Mutational review of a minibinder against YjbR

The target was the YjbR protein from Acidobacteriaceae, possibly a single domain of it: MKKTFETTPSPDLFRKLALALPEAIESSHMGAPDFRIHDRIFATLAYGEKGLGTLKLTPEQQAGVLADAPELFTPAPGGWGRMGMTLVRLDAPEAVLAGALSTAFHHVLSKQTAKKRVSTTKAPRSRLQ

The starting binder was: MDPAEVRAERVMQVQFGATEPEVRTRAEFERFFLAIIAGIPNEAYLIRRFEALVREFRRYRGQ

The predicted pose of the binder on its target:
Amino acid sequence: MKKTFETTPSPDLFRKLALALPEAIESSHMGAPDFRIHDRIFATLAYGEKGLGTLKLTPEQQAGVLADAPELFTPAPGGWGRMGMTLVRLDAPEAVLAGALSTAFHHVLSKQTAKKRVSTTKAPRSRLQ
Amino acid sequence: MDPAEVRAERVMQVQFGATEPEVRTRAEFERFFLAIIAGIPNEAYLIRRFEALVREFRRYRGQ
């Protein structure tokens, strides 16, 4: 029994930090919590049984956390990881979890304000002219 | 494949399918694309196959 000194594979700290973000809401389907801002998921405990939290990062943000703490982060498997979905050890230090969750949260929040241009995203040269 | 990982993958698909189907669709297209690469003997065939998928996706979106 080691509840006093470590936040070993328990999802409790990850969950607490996710819900501390402004307007974050927890939802749960198929027995795994996910965390949302404005109905978009920024983090999930889909990999919680493996002791990992999942963060919706960009590929650039993912590269950053992998460079900074490769022992704590890994890309999610397959296509999820190539899109930037990133796993973090649930026993990572609180500051690491809080920072990564904040990064994912703000990524998802900012994407909602900039999700225009879906119909014609390939017109780059018109801006000079 | 690790059963816990398979279960986690399915949870991901359900969660994102319910809220952000385009994110789930992108992951599924990439998985399909990688499967095509693994079975394709040359790059030219792969490019044609990928372009066909893009055309079908655009048709599916009602474009």
């Amino acid at each position: 029994m080691k509840k006093t000194f470590e936040t070993t594979p328990s999802p409790d700290l990850f969950r607490k930090l996710a819900l501390a973000l402004p307007e974050a809401i927890e939802s749960s389907h198929m027995g795994a919590p996910d965390f949302r801002i404005h109905d978009r998921i920024f983090a999930t405990l889909a990999y919680g049984e493996k002791g990992l939290g999942t963060l919706k990062l960009t590929p650039e943000q993912q590269a950053g956390v992998l460079a900074d703490a490769p022992e704590l982060f890994t890309p999610a498997p397959g296509g999820w990881g190539r899109m930037g979905m990133t796993l973090v050890r649930l026993d990572a230090p609180e500051a690491v979890l809080a920072g990564a969750l904040s990064t994912a949260f703000h990524h998802v929040l900012s994407k909602q304000t900039a999700k225009k241009r879906v119909s014609t995203t390939k017109a780059p040269r018109s801006r000079l002219q | 494949m690790d059963p816990a990982e398979v279960r986690a993958e399915r949870v991901m698909q359900v969660q994102f399918g319910a809220t952000e189907p385009e994110v789930r669709t992108r992951a599924e297209f990439e998985r399909f694309f990688l499967a095509i690469i693994a079975g394709i003997p040359n790059e030219a065939y792969l490019i044609r196959r990928f372009e066909a998928l893009v055309r079908e996706f655009r048709r599916y979106r009602g474009q």

All structures and changes in binding described here were predicted by a computational model, and none was observed in an experiment.

Trial 1 introduced A8I/R31Y, in the binder's first and second helices, and the variant underperformed the starting design in silico. Neither design could be placed reliably on the target, so no contacts explained the difference. The starting design remained the incumbent.

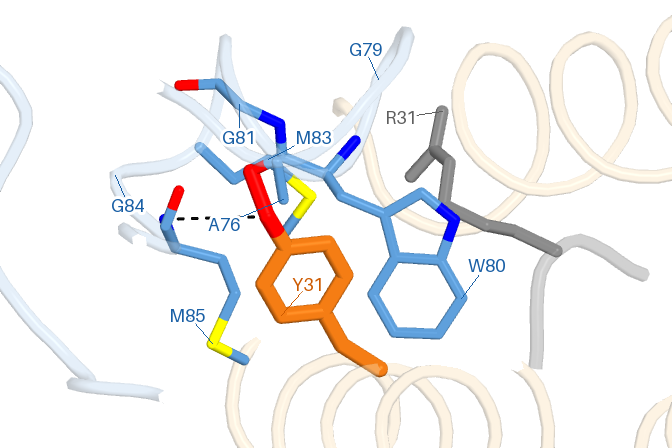
R31Y near target W80, M83 and M85, with the earlier binder overlaid on the new pose, the old side chain in gray, the new one in orange and target residues in blue. Each close-up shows one of several predicted models, with close polar atoms joined by dashes; the discussion ignores those that don't recur across predictions.

Trial 2 combined V23I, in a loop, with I36V, in helix 2. Predicted affinity increased greatly, and V23I/I36V became the incumbent. The binder now had a credible placement, yet neither new residue made a lasting contact with the target. Adding a carbon at one site and removing one at the other may have adjusted the binder's own packing, but neither mutation could be credited alone.

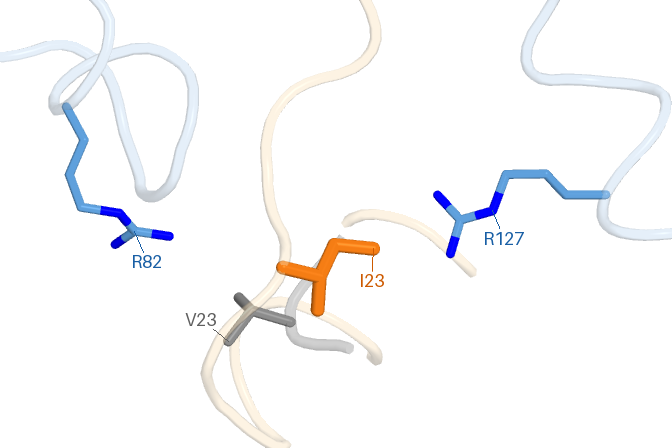
V23I with target R82 and R127, the earlier binder overlaid on the new pose.

Trial 3, R10E in helix 1, was far inferior to the incumbent by the score. R10 had only grazed target M30, but the variant lost its defined binding mode. So slight a contact did not explain the result; the charge reversal may have disturbed the helix or the wider electrostatics.

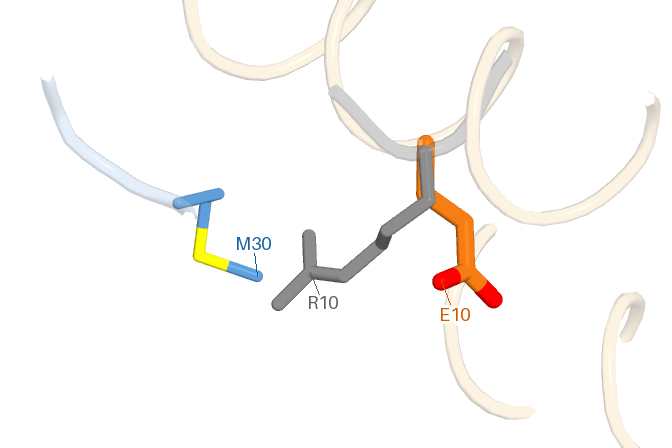
R10E beside target M30.

Trial 4 made D2Y/E9S, in the N-terminal loop and helix 1, and predicted affinity decreased sharply. In the incumbent, D2 formed a salt bridge with target K50, while E9 lay against target W80 and hydrogen-bonded to it. The variant could not be positioned with confidence. Removing both carboxylates plausibly cost these polar links, although their separate importance was unresolved.

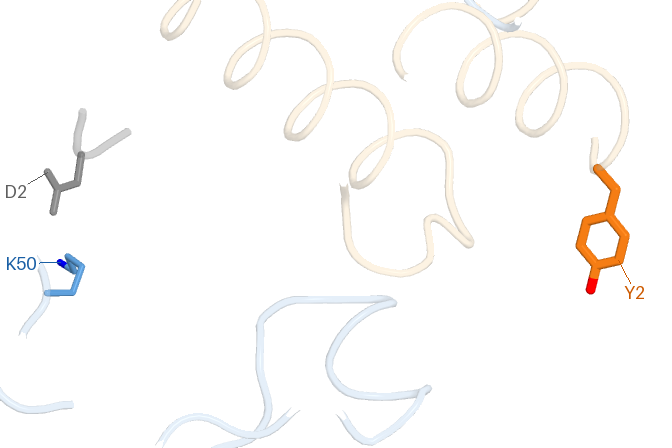
D2Y beside target K50, with the variant overlaid on the earlier design's pose.

Trial 5 changed two neighbors in helix 1, M12Y/Q13V, and underperformed by a wide margin in silico. M12 had nestled among target A46, Y47, T54, W80 and M85, whereas Q13 only brushed W80. No reliable placement survived. A likely reading was that the pocket suited flexible methionine better than a rigid, hydroxyl-bearing ring, though valine's poor helix propensity could also have contributed.

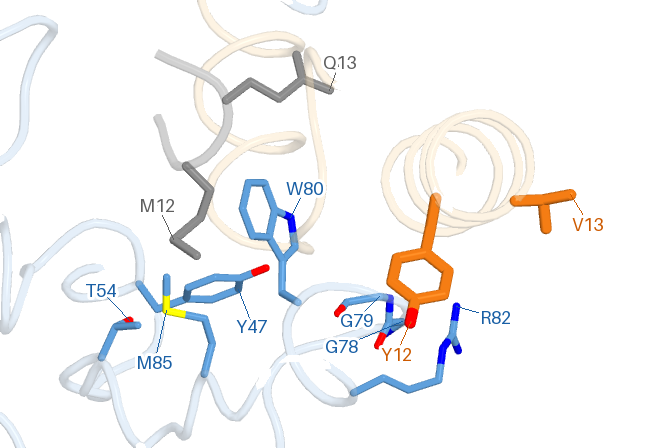
M12Y/Q13V near target Y47, T54, W80 and M85, with the variant overlaid on the earlier design's pose.

Trial 6 tested I40S, in the loop after helix 2. It was far superior by the score and was carried forward. I40 had made no consistent target contact, while S40 lightly met target P77 and G78, and the binder shifted. Binder T19 came against target I41, and binder E20 formed a salt bridge with target K56. Binder E9 moved from target W80 to P77, and binder V11 left target A32. The small polar side chain may have allowed a better seating of the whole binder, since it added little contact itself.

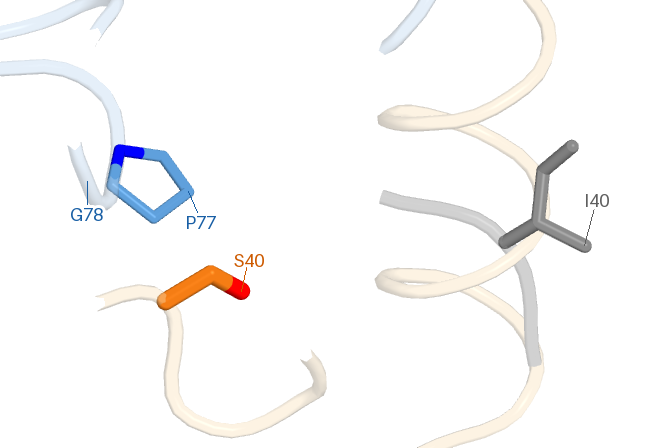
I40S beside target P77 and G78, with the earlier binder overlaid on the new pose.

With Q13I/E20D in trial 7, in helix 1 and the following loop, predicted affinity increased, and the pair joined the incumbent. I13 skimmed target W80 much as glutamine had, and the shorter D20 gave up the salt bridge to target K56. These contacts did not account for the gain, and neither mutation was tested alone.

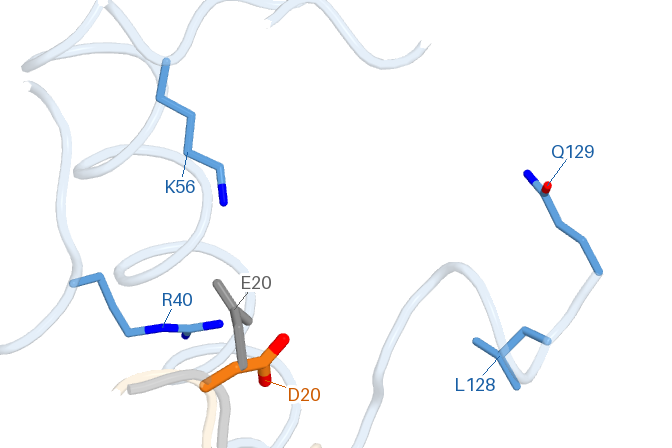
E20D with target R40 and K56.

Trial 8 paired E9F in helix 1 with A38R in the loop after helix 2, and the score was about level with the incumbent's. F9 kept the contact with target P77 and added W80. R38 retained a backbone hydrogen bond to target R82 but lost the one to G79, and brought its positive charge close to R82. Binder contacts with target H29 and M30 were also lost, while binder E5 gained a hydrogen bond to target Y47. Gains and losses may have cancelled, and the pair was not kept.

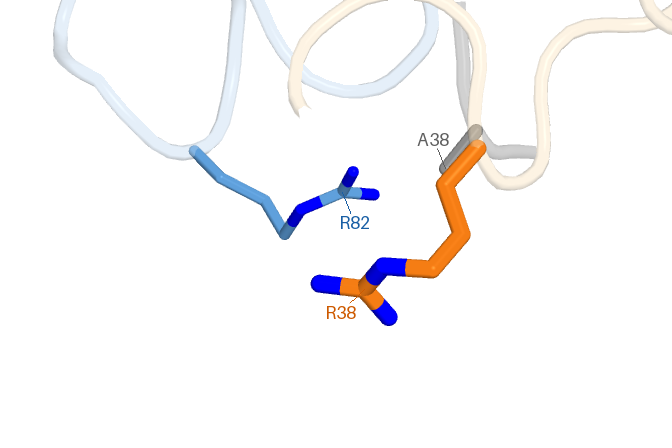
A38R beside target R82.

Trial 9, I13L in helix 1, left predicted affinity essentially unchanged. Leucine rested more fully against target W80 than isoleucine had, suggesting that extra hydrophobic contact from this position was worth little. I13 stayed.

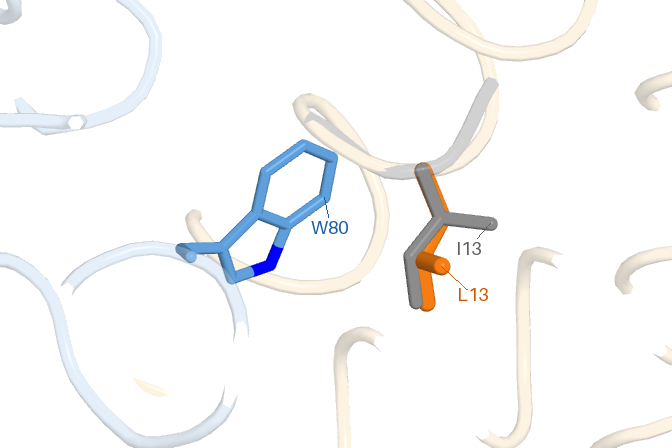
I13L beside target W80.

Trial 10 placed two positive charges in helix 1 with E5K/F16R, and the variant heavily underperformed the incumbent in silico. F16 had filled a largely nonpolar patch formed by target I41, T44, W80 and M85. R16 kept only W80 of these and sat near the like charge of target K56, while K5 leaned on target K50. Hydrogen bonds from binder Q15 to target T44 and from binder Y60 to the target M30 backbone also disappeared. Putting a charge in place of the aromatic ring seemed the likelier cause.

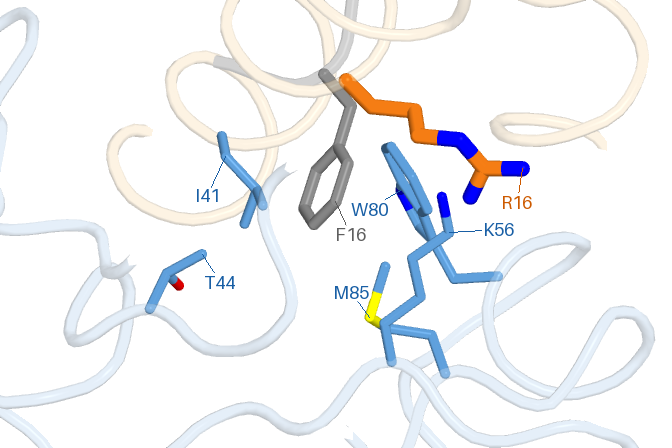
F16R among target I41, T44, K56, W80 and M85.

Trial 11 made E5R alone and performed on a par with the incumbent, which was retained. E5 had been at the fringe of target Y47 and K50; arginine lay against K50 despite their shared charge. This tolerance of a positive residue at position 5 supported the inference that F16R drove the preceding loss.

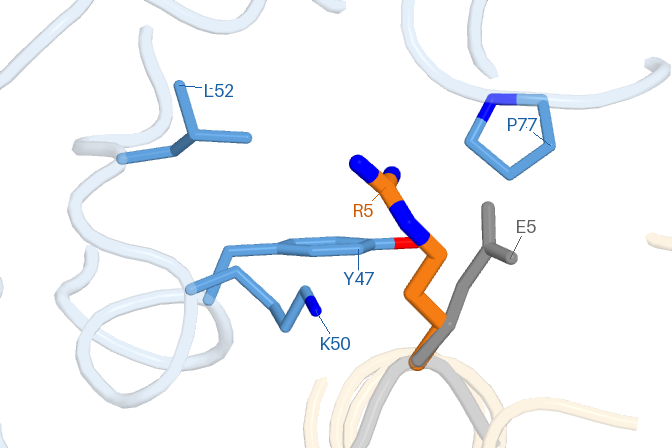
E5R near target Y47 and K50.

In trial 12, R7H in helix 1 brought no appreciable change in predicted affinity and was set aside. The salt bridge from R7 to target E49 gave way to a glancing contact with target M30, so that ion pair appeared dispensable.

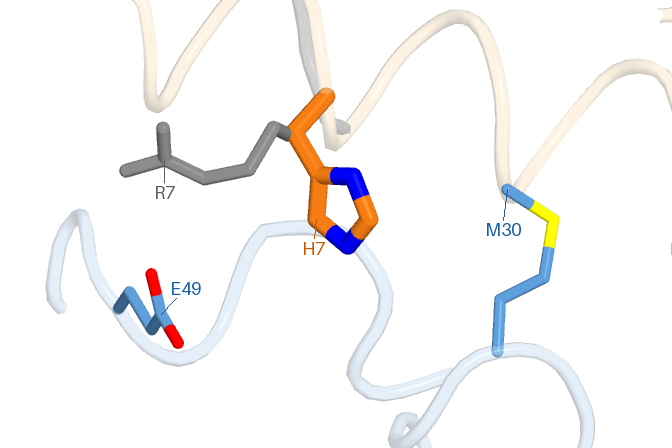
R7H with target M30 and E49.

Trial 13, R7N/A35N in helices 1 and 2, roughly tied with the incumbent by the score. N7 lost the bridge to target E49 and found no stable partner. N35 stayed at the margin of target G79 and R82 and just reached M83. Both positions seemed permissive, and neither mutation was adopted.

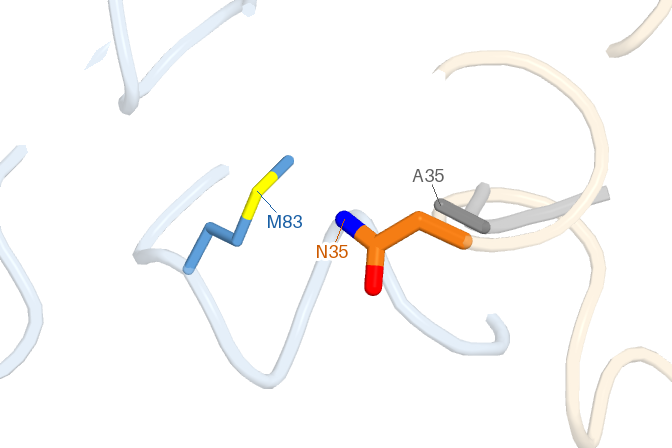
A35N beside target M83.

Trial 14 introduced A8M/Y60H, in helices 1 and 3, and predicted affinity held about steady. A8 had contacted only target Y47, whereas the longer methionine also reached A46, E49 and K50. H60 remained against target H29 and M30 but lacked tyrosine's hydrogen bond to the M30 backbone. The added packing may have offset that loss, or both may have mattered little. The incumbent stood.

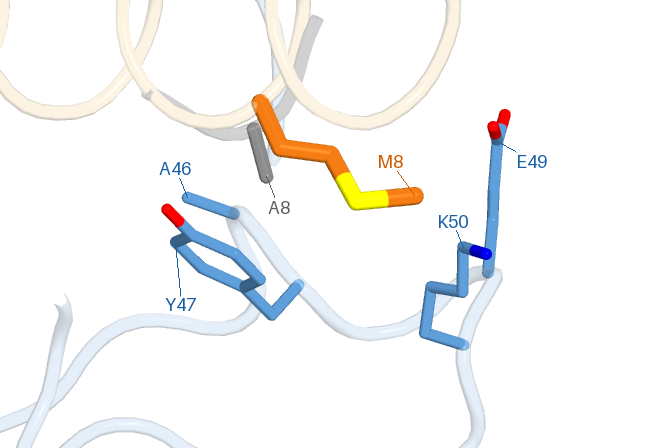
A8M among target A46, Y47, E49 and K50.

Trial 15 shortened a helix 1 side chain with E9D, which about matched the incumbent in silico and was not retained. Contact with target P77 was exchanged for a hydrogen bond to target W80. Binder V36 also gained a backbone hydrogen bond with W80 and contact with target M83. New hydrogen bonds often replace bonds to water, which may explain the lack of benefit.

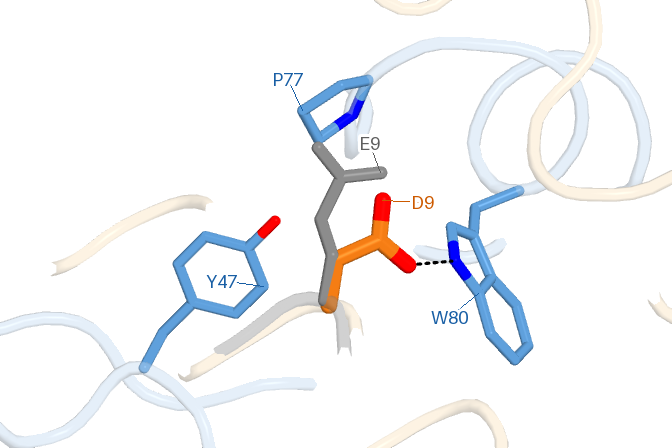
E9D near target Y47, P77 and W80.

Trial 16 combined the same mutation with one in helix 2, as E9D/F32Y, and was neither clearly superior nor inferior by the score. D9 again hydrogen-bonded to target W80, and Y32 lay against that tryptophan as phenylalanine had. Binder V36 gained its backbone bond with W80, while binder Y60 lost its bond to target M30. The added hydroxyl appeared tolerated without advantage, and the incumbent was unchanged.

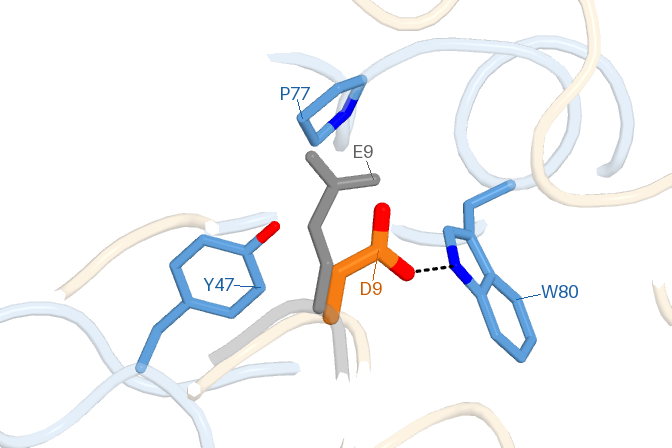
E9D in the E9D/F32Y variant, with target Y47, P77 and W80.

The best design overall came from trial 7 and carried Q13I/E20D/V23I/I36V/I40S. It far outperformed the starting design in silico and had a confidently predicted interface: MDPAEVRAERVMIVQFGATDPEIRTRAEFERFFLAVIAGSPNEAYLIRRFEALVREFRRYRGQ

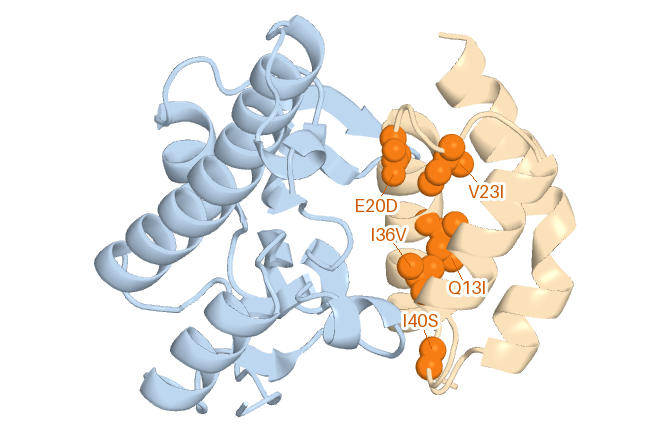
The final complex, with the target in pale blue, the binder in pale orange and the side chains that differ from the start as orange spheres.

The predictions favored a binder that presented nonpolar side chains to the target surface around W80 and M85. Flexible M12 and aromatic F16 formed the center, with binder F32 and V36 also enclosing target W80. Alongside them, binder V11, V14 and Y60 covered target M30, and binder Q15 hydrogen-bonded to target T44 and the A32 backbone. The backbones of binder V36 and A38 bonded to target G79. Most of these roles were read from the modelled structure rather than isolated by single mutations.

The clearest single preference was for small, polar serine over isoleucine at binder position 40, beside target P77 and G78. The predictions disfavored glutamate in place of binder R10 and, on the evidence of paired mutations, tyrosine at 12, a positive charge at 16, and removal of the acids at 2 and 9 together. Binder positions 5, 7, 8, 9, 13 and 35 accepted some variation, but extra contacts there did not by themselves increase predicted affinity.